A tryptophan sits in a loop on this target's surface, a broad aromatic side chain that a binder can cover with greasy groups while offering its ring nitrogen a polar partner. The target is a putative colanic acid biosynthesis acetyltransferase from an Opitutae bacterium, and the binder is an 89-residue minibinder. All structures and all effects on binding described here come from a structure prediction model; none has been measured at the bench.

Target sequence: MGAQIGDSCLIQQRVDILTPWNLIMEDCVVLAHDVRILNFTTVTIHSMTVISQYTNLCTGTHDYTHPHFPLIFKPIVIGAESWVASGAFIAPGVTLGRGCVIGANAVVTKDMPEWTVCAGNPCKVIKVRVIQS
Starting binder sequence: SQYYGLDMDNKPEDEFIEFIRRIVRRFVRALRKRKSKKELYEVYREIVREFREYMKKLAEESDNKFFVESVREVLETILDQMKARIDAQ

The two are predicted to dock like this:
Amino acid sequence: MGAQIGDSCLIQQRVDILTPWNLIMEDCVVLAHDVRILNFTTVTIHSMTVISQYTNLCTGTHDYTHPHFPLIFKPIVIGAESWVASGAFIAPGVTLGRGCVIGANAVVTKDMPEWTVCAGNPCKVIKVRVIQS
Amino acid sequence: SQYYGLDMDNKPEDEFIEFIRRIVRRFVRALRKRKSKKELYEVYREIVREFREYMKKLAEESDNKFFVESVREVLETILDQMKARIDAQ
Repeated sequence: MGAQIGDSCLIQQRVDILTPWNLIMEDCVVLAHDVRILNFTTVTIHSMTVISQYTNLCTGTHDYTHPHFPLIFKPIVIGAESWVASGAFIAPGVTLGRGCVIGANAVVTKDMPEWTVCAGNPCKVIKVRVIQS
Repeated sequence: SQYYGLDMDNKPEDEFIEFIRRIVRRFVRALRKRKSKKELYEVYREIVREFREYMKKLAEESDNKFFVESVREVLETILDQMKARIDAQ
């Protein structure tokens, strides 16, 4: 009640969604077990995307360039046909392009281009994602 | 480059997140029970009272008024969203 969830989505056990009405999921999205969506503002997950277990989508942080560390909040967008592998962290304001692959335990603090494989902390593009026909 | 999620070991942030969880879960339960518009406003008013108590305590305990104001802004936004959903019933 509150989240906009498309058809054929799967939400596994122990998924934690802070504010359901700020979550938009299109069709055929998977949230694996123990995914945490700390969505103080909008999180949008486009169709046919898999968010693997233990991944954290967090829309809030502190502005450490300010001496008093105020909270700041920015939306997250995960493009369609993406795969975010286990244990990743997606920072506030990040947009992942369509077909993005994020490696396990990656820390994603910047936008990632469509159809790329990205990994590491900080997360960086490793190569173009090639789909066999 | 300045991103550093809120699920750090920080007691005021833990309490802030847990406060949101509590009020959101109460509100969602009321919606699922198909409470009347009037009953939903009653739940909302209780949540607003708890918000005011929480903010008073936070302001007294924290030396960081920018943090306190940031918390207020987010909570007021969440409360506005709750009220808008009741209004749309």

The tryptophan is the target's W21. In the starting model, the binder's V24, F27, Q81 and M82 gather on it. Nearby, binder R21 forms a salt bridge with target D16, and binder L6 packs against target F40, G60 and T61. Each candidate below changes the running best, which at first is this starting design.

Problem: The first candidate carries the mutations Y4→N on the binder's first strand, and F66→H and M82→Y on its third helix. Does the trio help?

Solution: It is disfavored by the calculation, so the start remains the running best. Before the change, Y4 only grazes target T61, F66 lies against target H66, H68 and P70, and M82 covers W21. The model settles on no reliable placement for the variant, so the new contacts cannot be read, and they do not tell us which mutation matters.

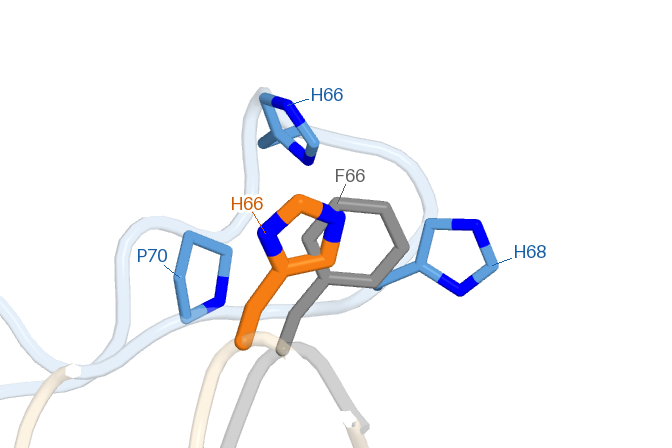
Close-up of F66→H, with the old side chain in gray, the new one in orange and target residues H66, H68 and P70 in blue. The close-ups each come from a single predicted structure, whose polar contacts are dashed; some don't hold up in repeat predictions, and the text doesn't count them.

Problem: Next come Q2→Y, in the loop at the start of the binder, and L31→Y, late in the first helix. What do two added tyrosines do?

Solution: Almost nothing: the candidate is neither favored nor disfavored by the calculation, and the running best is unchanged. Q2 merely brushes target T61 and H62, while Y2 rests properly on T61. Position 31 has no steady target contact before or after. Perhaps one extra aromatic contact at the edge is too little to register.

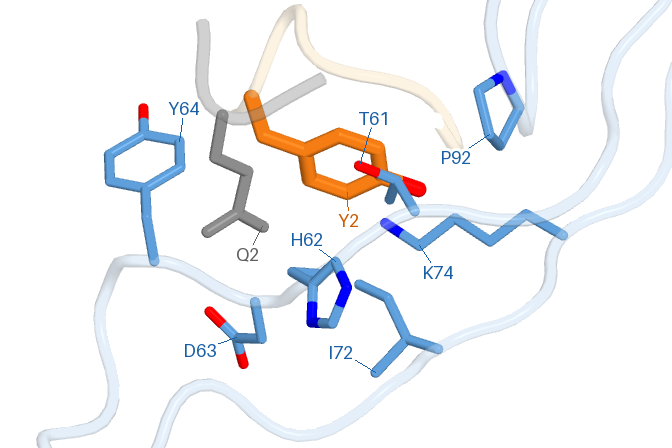
Close-up of Q2→Y near target residues T61, H62, D63, Y64, I72, K74 and P92.

Problem: This candidate pairs F66→Y with Q81→M, both on the third helix. Does it improve on the start?

Solution: No, it is strongly disfavored by the calculation, and the start stays in place. F66 had packed on target H66, H68 and P70; Q81 had packed on W21 and hydrogen-bonded to both W21 and N22. No trustworthy pose emerges for the variant. A likely contributor is Q81→M, since methionine cannot replace the amide's hydrogen bonds, but the two mutations are not separated.

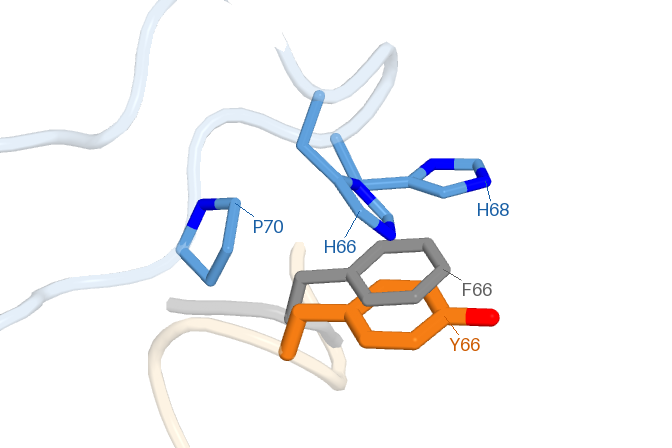
Close-up of F66→Y near target residues H66, H68 and P70.

Problem: Three mutations arrive together: Q2→N and Y3→S near the start of the binder, and S70→D on the third helix. Which way does the balance tip?

Solution: Neither way; the calculation leaves the candidate level with the running best, which is kept. Q2 and Y3 made only glancing contacts, and their replacements make no more. D70 keeps what S70 had, packing on target L71 and hydrogen-bonding to its backbone. Binder R25 gains a salt bridge with target D16, while F16 loses L71, F66 loses H66 and N64 loses its hydrogen bond to the backbone of H68. These gains and losses may roughly cancel.

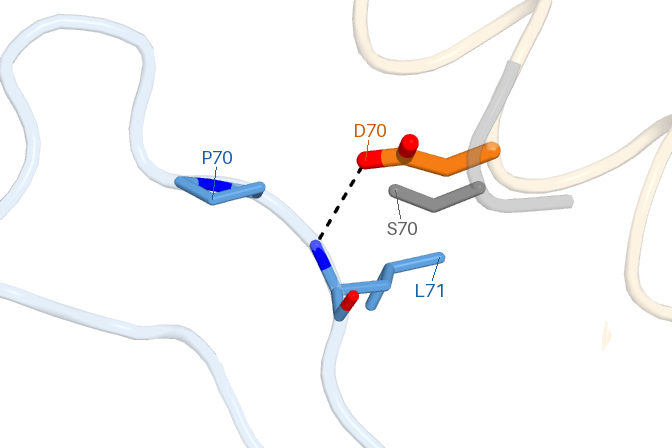
Close-up of S70→D near target residues P70 and L71.

Problem: Now F16→W and V24→L alter the first helix, and N64→T alters the loop before the third. Is more bulk on the helix welcome?

Solution: This candidate is strongly disfavored by the calculation, so nothing carries forward. In the running best, F16 packs on target F40 and L71, V24 on T19 and W21, and N64 hydrogen-bonds to the backbone of H68. The model finds no dependable pose for the variant. The larger side chains at 16 and 24 may not fit where the old ones did, though the trio cannot be untangled.

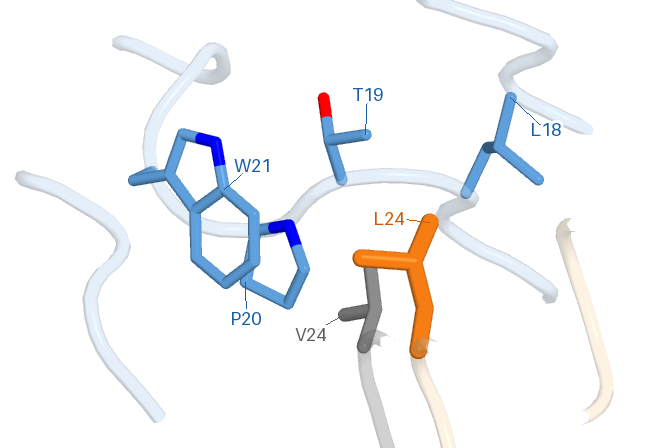
Close-up of V24→L near target residues L18, T19, P20 and W21.

Problem: Here F16→I, S70→I and Q81→L all install aliphatic side chains. Does a greasier binder do better?

Solution: The calculation strongly disfavors it, and the start is still the running best. F16 gives up an aromatic ring that lay on target F40 and L71. S70 had bonded to the backbone of L71, and Q81 to W21 and N22. Again no pose can be trusted. Isoleucine and leucine side chains cannot form hydrogen bonds, which probably costs something at 70 and 81, but the share of each mutation is unknown.

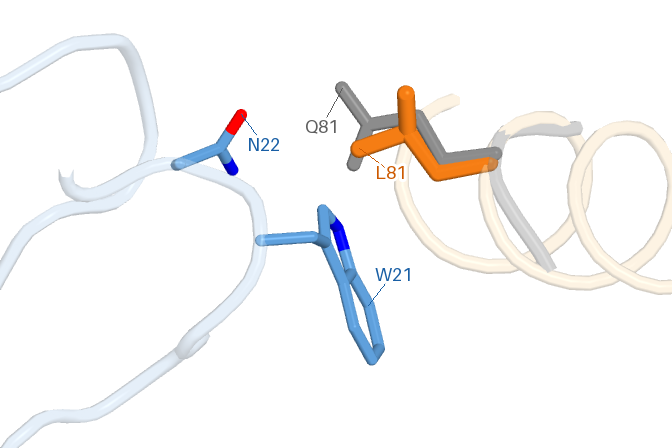
Close-up of Q81→L, with the variant laid onto the earlier design's pose, near target residues W21 and N22.

Problem: The candidate combines Q2→K in the opening loop, L6→A on the strand and Q81→V on the third helix. Can the interface absorb them?

Solution: It apparently cannot: the set is strongly disfavored by the calculation and is dropped. Q2 hardly touched the target. L6, however, packed on target F40, G60 and T61, and Q81 held W21 and N22. The variant has no reliable pose. Alanine offers far less greasy surface than leucine, a plausible part of the loss, alongside the missing amide at 81.

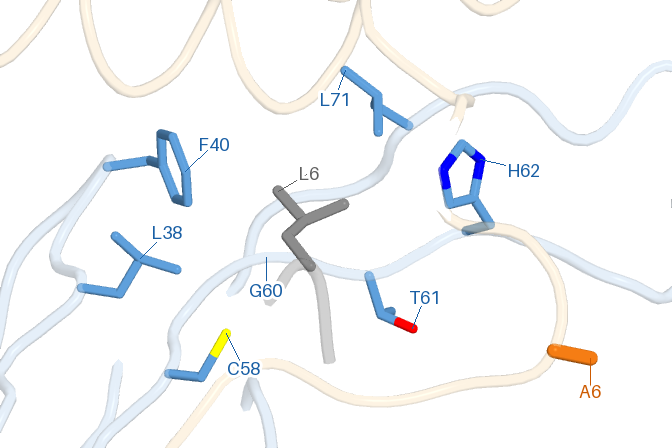
Close-up of L6→A, with the variant laid onto the earlier design's pose, near target residues L38, F40, C58, G60, T61, H62 and L71.

Problem: On the strand, G5→F adds a ring where there was no side chain; M8→Q changes a loop, and S70→D returns on the third helix. What happens?

Solution: The candidate is favored by the calculation and becomes the running best, carrying F5, Q8 and D70 forward. G5 only grazed the target, whereas F5 packs on F89, A91 and P92. Binder Y4 also gains target H62 and F69. Position 8 touches nothing, and D70 keeps its bond to the backbone of L71. The new aromatic surface is the likeliest source of the gain, though G5→F is not tested alone.

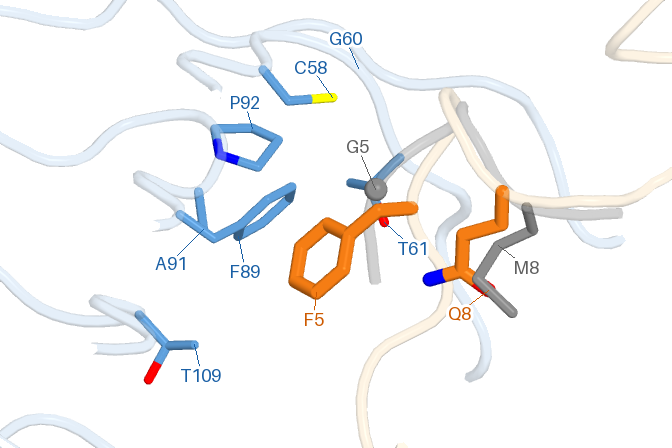
Close-up of G5→F and M8→Q near target residues C58, G60, T61, F89, A91, P92 and T109.

Problem: Building on that design, I20→F enlarges a first-helix side chain, N64→V makes the loop greasier, and D70→E lengthens an acid. Is this an advance?

Solution: It is strongly disfavored by the calculation; the running best stands. F20 packs on target L18 and F40 just as I20 did, and position 64 only skims H68 either way. E70 still lies on L71 but loses the hydrogen bond to its backbone, perhaps because its side chain is longer. Binder Y4 also loses target H62 and F69. These changes hardly account for so large a drop.

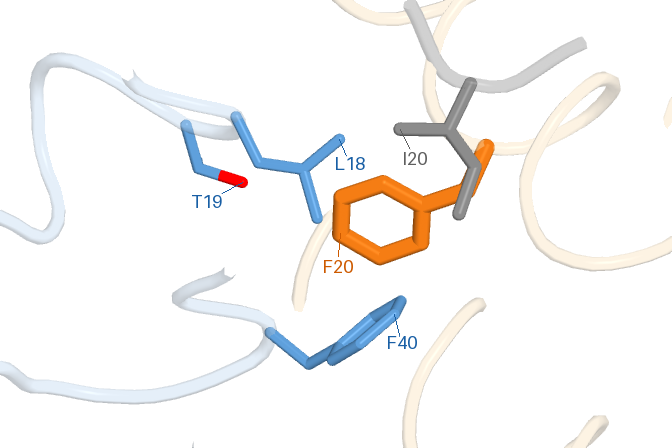
Close-up of I20→F near target residues L18, T19 and F40.

Problem: F5→L trims the strand's ring, I17→T trims the first helix, and D70→K reverses a charge. Does the candidate hold up?

Solution: It does not; the calculation disfavors it, and F5, I17 and D70 remain. L5 leaves F89, A91 and P92 for target F40, G60, L71 and F73, and gains a backbone-to-backbone hydrogen bond with G60. T17 keeps F40 but loses L38, as expected of a smaller, more polar side chain. K70 loses the bond to the backbone of L71. Blame cannot be divided among the three.

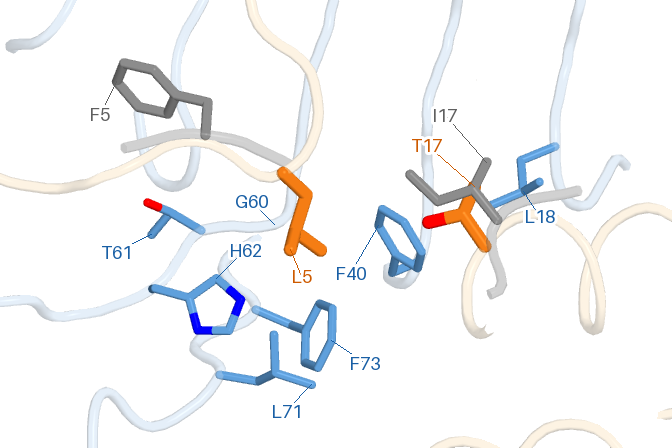
Close-up of F5→L and I17→T near target residues L18, F40, G60, T61, H62, L71 and F73.

Problem: Two third-helix mutations, D70→T and R85→M, remove one negative and one positive charge. Are the charges needed?

Solution: The pair is disfavored by the calculation, and the running best is retained. T70 packs on target L71 and F73 but no longer hydrogen-bonds to the backbone of L71. M85 stays on W21, as R85 did, while binder F27 drops off W21. The lost bond at 70 is a reasonable suspect, not a proven one.

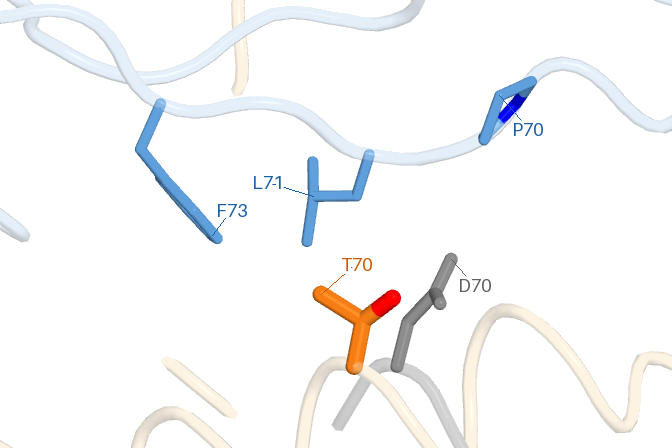
Close-up of D70→T near target residues P70, L71 and F73.

Problem: F5→L reappears, this time with F66→M. Does leucine fare better in this company?

Solution: No, this candidate is also disfavored by the calculation, and F5 stays. L5 again turns to target F40, G60 and L71, with a backbone bond to G60, and Y4 takes over F89, A91 and P92. In exchange Y4 loses H62, F69 and its own backbone's hydrogen bond to T61. M66 still packs on H68. With leucine in two disfavored candidates, the larger aromatic seems to suit position 5 better, although neither test isolates it.

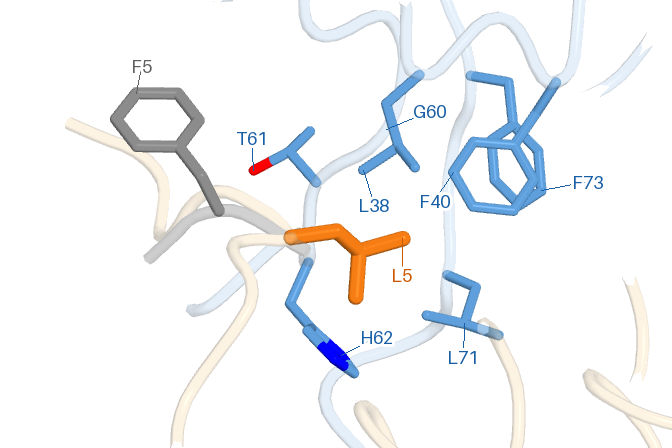
Close-up of F5→L near target residues L38, F40, G60, T61, H62, L71 and F73.

Problem: R21→I removes a positive charge from the first helix, while Q81→N shortens an amide on the third. Can both be tolerated?

Solution: Together they are strongly disfavored by the calculation and are not kept. R21 had formed a salt bridge with target D16, and Q81 had bonded to and packed on W21. The variant yields no pose worth reading. Isoleucine has no charge to offer D16, which probably hurts; asparagine's shorter reach may add to it.

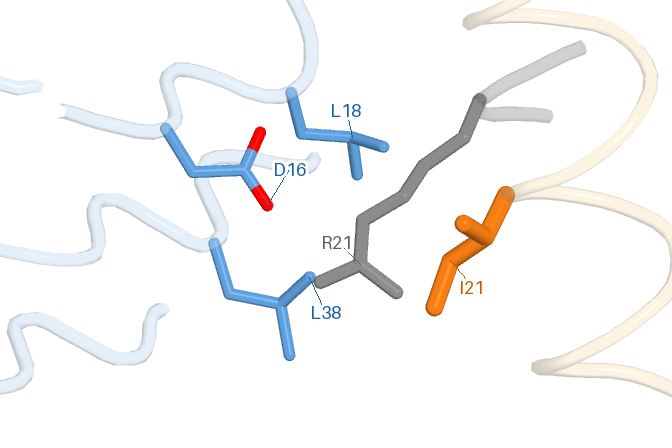
Close-up of R21→I near target residues D16, L18 and L38.

Problem: L6→H puts a polar ring on the strand, and V28→W puts a large one on the first helix. Does the second make up for any cost of the first?

Solution: Evidently not: the candidate is disfavored by the calculation, leaving the running best as it was. L6 packed on target F40 and G60; H6 has no steady contact. W28 gains G2, A3, P20 and W21, and binder R85 gains a hydrogen bond to the backbone of M1. The likely reason is that a polar side chain suits the greasy spot at F40 poorly.

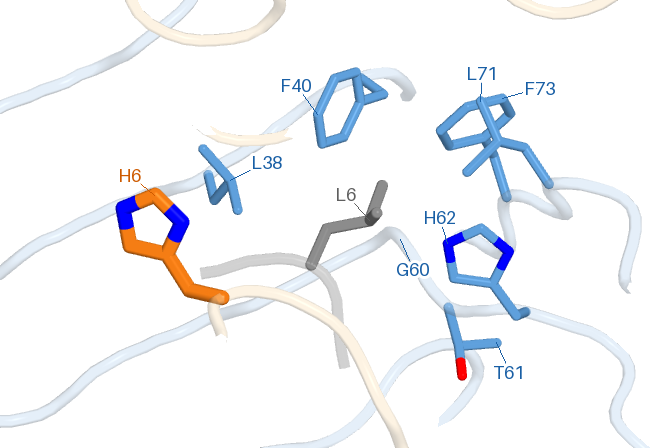
Close-up of L6→H near target residues L38, F40, G60, T61, H62, L71 and F73.

Problem: I17→Y enlarges the first helix, and F66→Q swaps a ring for an amide on the third. How does the binder respond?

Solution: It shifts its pose, and the calculation disfavors the result, so I17 and F66 stay. I17 packed on target L38 and F40, but Y17 only brushes L18 and F40, perhaps because tyrosine is too bulky there. Q66 still packs on H68 and adds a hydrogen bond to its backbone. Meanwhile Y4 loses H62, F69 and its backbone's bond to T61.

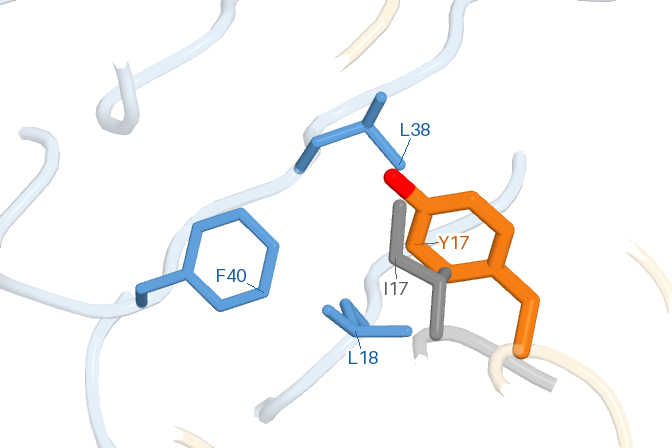
Close-up of I17→Y near target residues L18, L38 and F40.

Problem: Neighbors on the third helix change together: E73→T and V74→M. Does this pair matter?

Solution: It does; the candidate is favored by the calculation and is the new running best, with T73 and M74 kept. Position 73 has no steady contact before or after. V74 packed on target F73, while M74 reaches both F40 and F73. Methionine's longer greasy side chain probably helps, though the pair is tested only together.

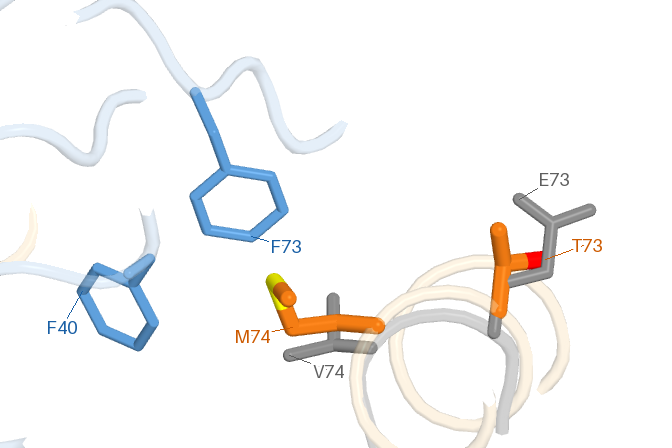
Close-up of V74→M and E73→T near target residues F40 and F73.

Problem: E13→D shortens an acid on the first helix, and F66→Q returns on the third. Does the amide do better in this setting?

Solution: Yes, the candidate is favored by the calculation and replaces the running best, bringing D13 and Q66 with it. D13 keeps E13's packing and hydrogen bond with target H62, as its retained negative charge and polarity allow. Q66 packs on H68 and now P70, and binder N64 regains its bond to the backbone of H68. Which mutation earns the gain is unresolved.

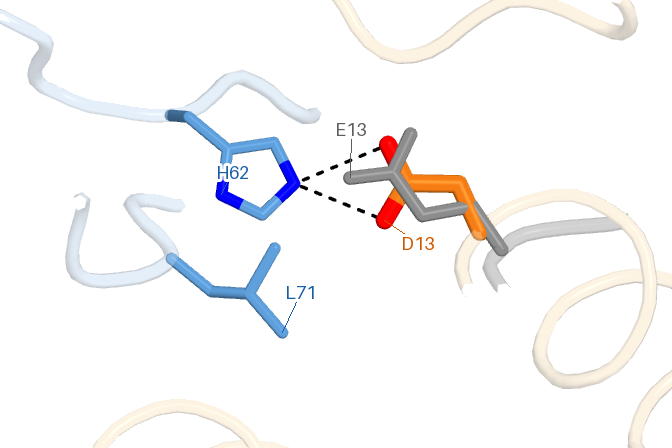
Close-up of E13→D near target residues H62 and L71.

This last candidate is the overall best, and the calculation strongly favors it over the start. It carries G5→F, M8→Q, E13→D, F66→Q, S70→D, E73→T and V74→M.

Final binder sequence: SQYYFLDQDNKPDDEFIEFIRRIVRRFVRALRKRKSKKELYEVYREIVREFREYMKKLAEESDNKQFVEDVRTMLETILDQMKARIDAQ

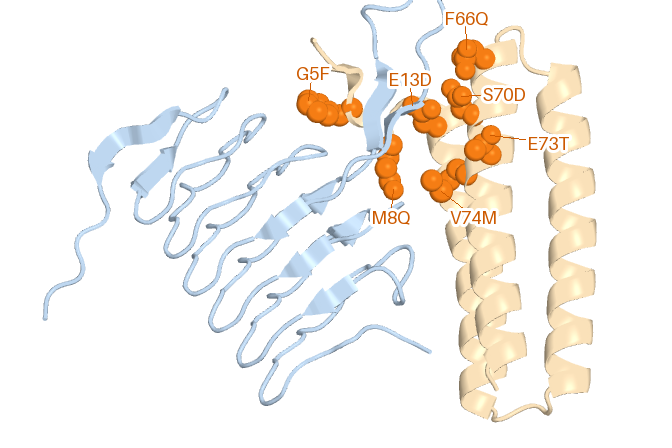
The whole final complex, with the target in pale blue, the binder in pale orange and the side chains that differ from the start as orange spheres.

What, then, do the predictions favor against this target? Around W21, they favor greasy cover from V24, F27 and M82, plus a glutamine at 81. Methionine, leucine, valine and asparagine at 81 all appear in strongly disfavored candidates, though never alone. Beside W21, a positive charge at 21 suits D16.

On the strand, position 6 wants a greasy side chain of leucine's size for F40 and G60; alanine and histidine both appear in disfavored sets. Position 5 seems to want phenylalanine, against F89, A91 and P92. On the first helix, F16 and I17 are best left alone, since larger and smaller replacements alike sit in disfavored candidates, and an acid at 13 serves H62.

On the third helix, position 70 wants a short polar side chain that bonds to the backbone of L71. Serine and aspartate do so, while the modelled glutamate, lysine and threonine do not. Methionine at 74 suits F40 and F73. Position 66 is less certain, because glutamine is found in both a disfavored and a favored candidate. The main things to avoid are losing the polar contacts at 21, 70 and 81, and putting small or polar side chains against F40.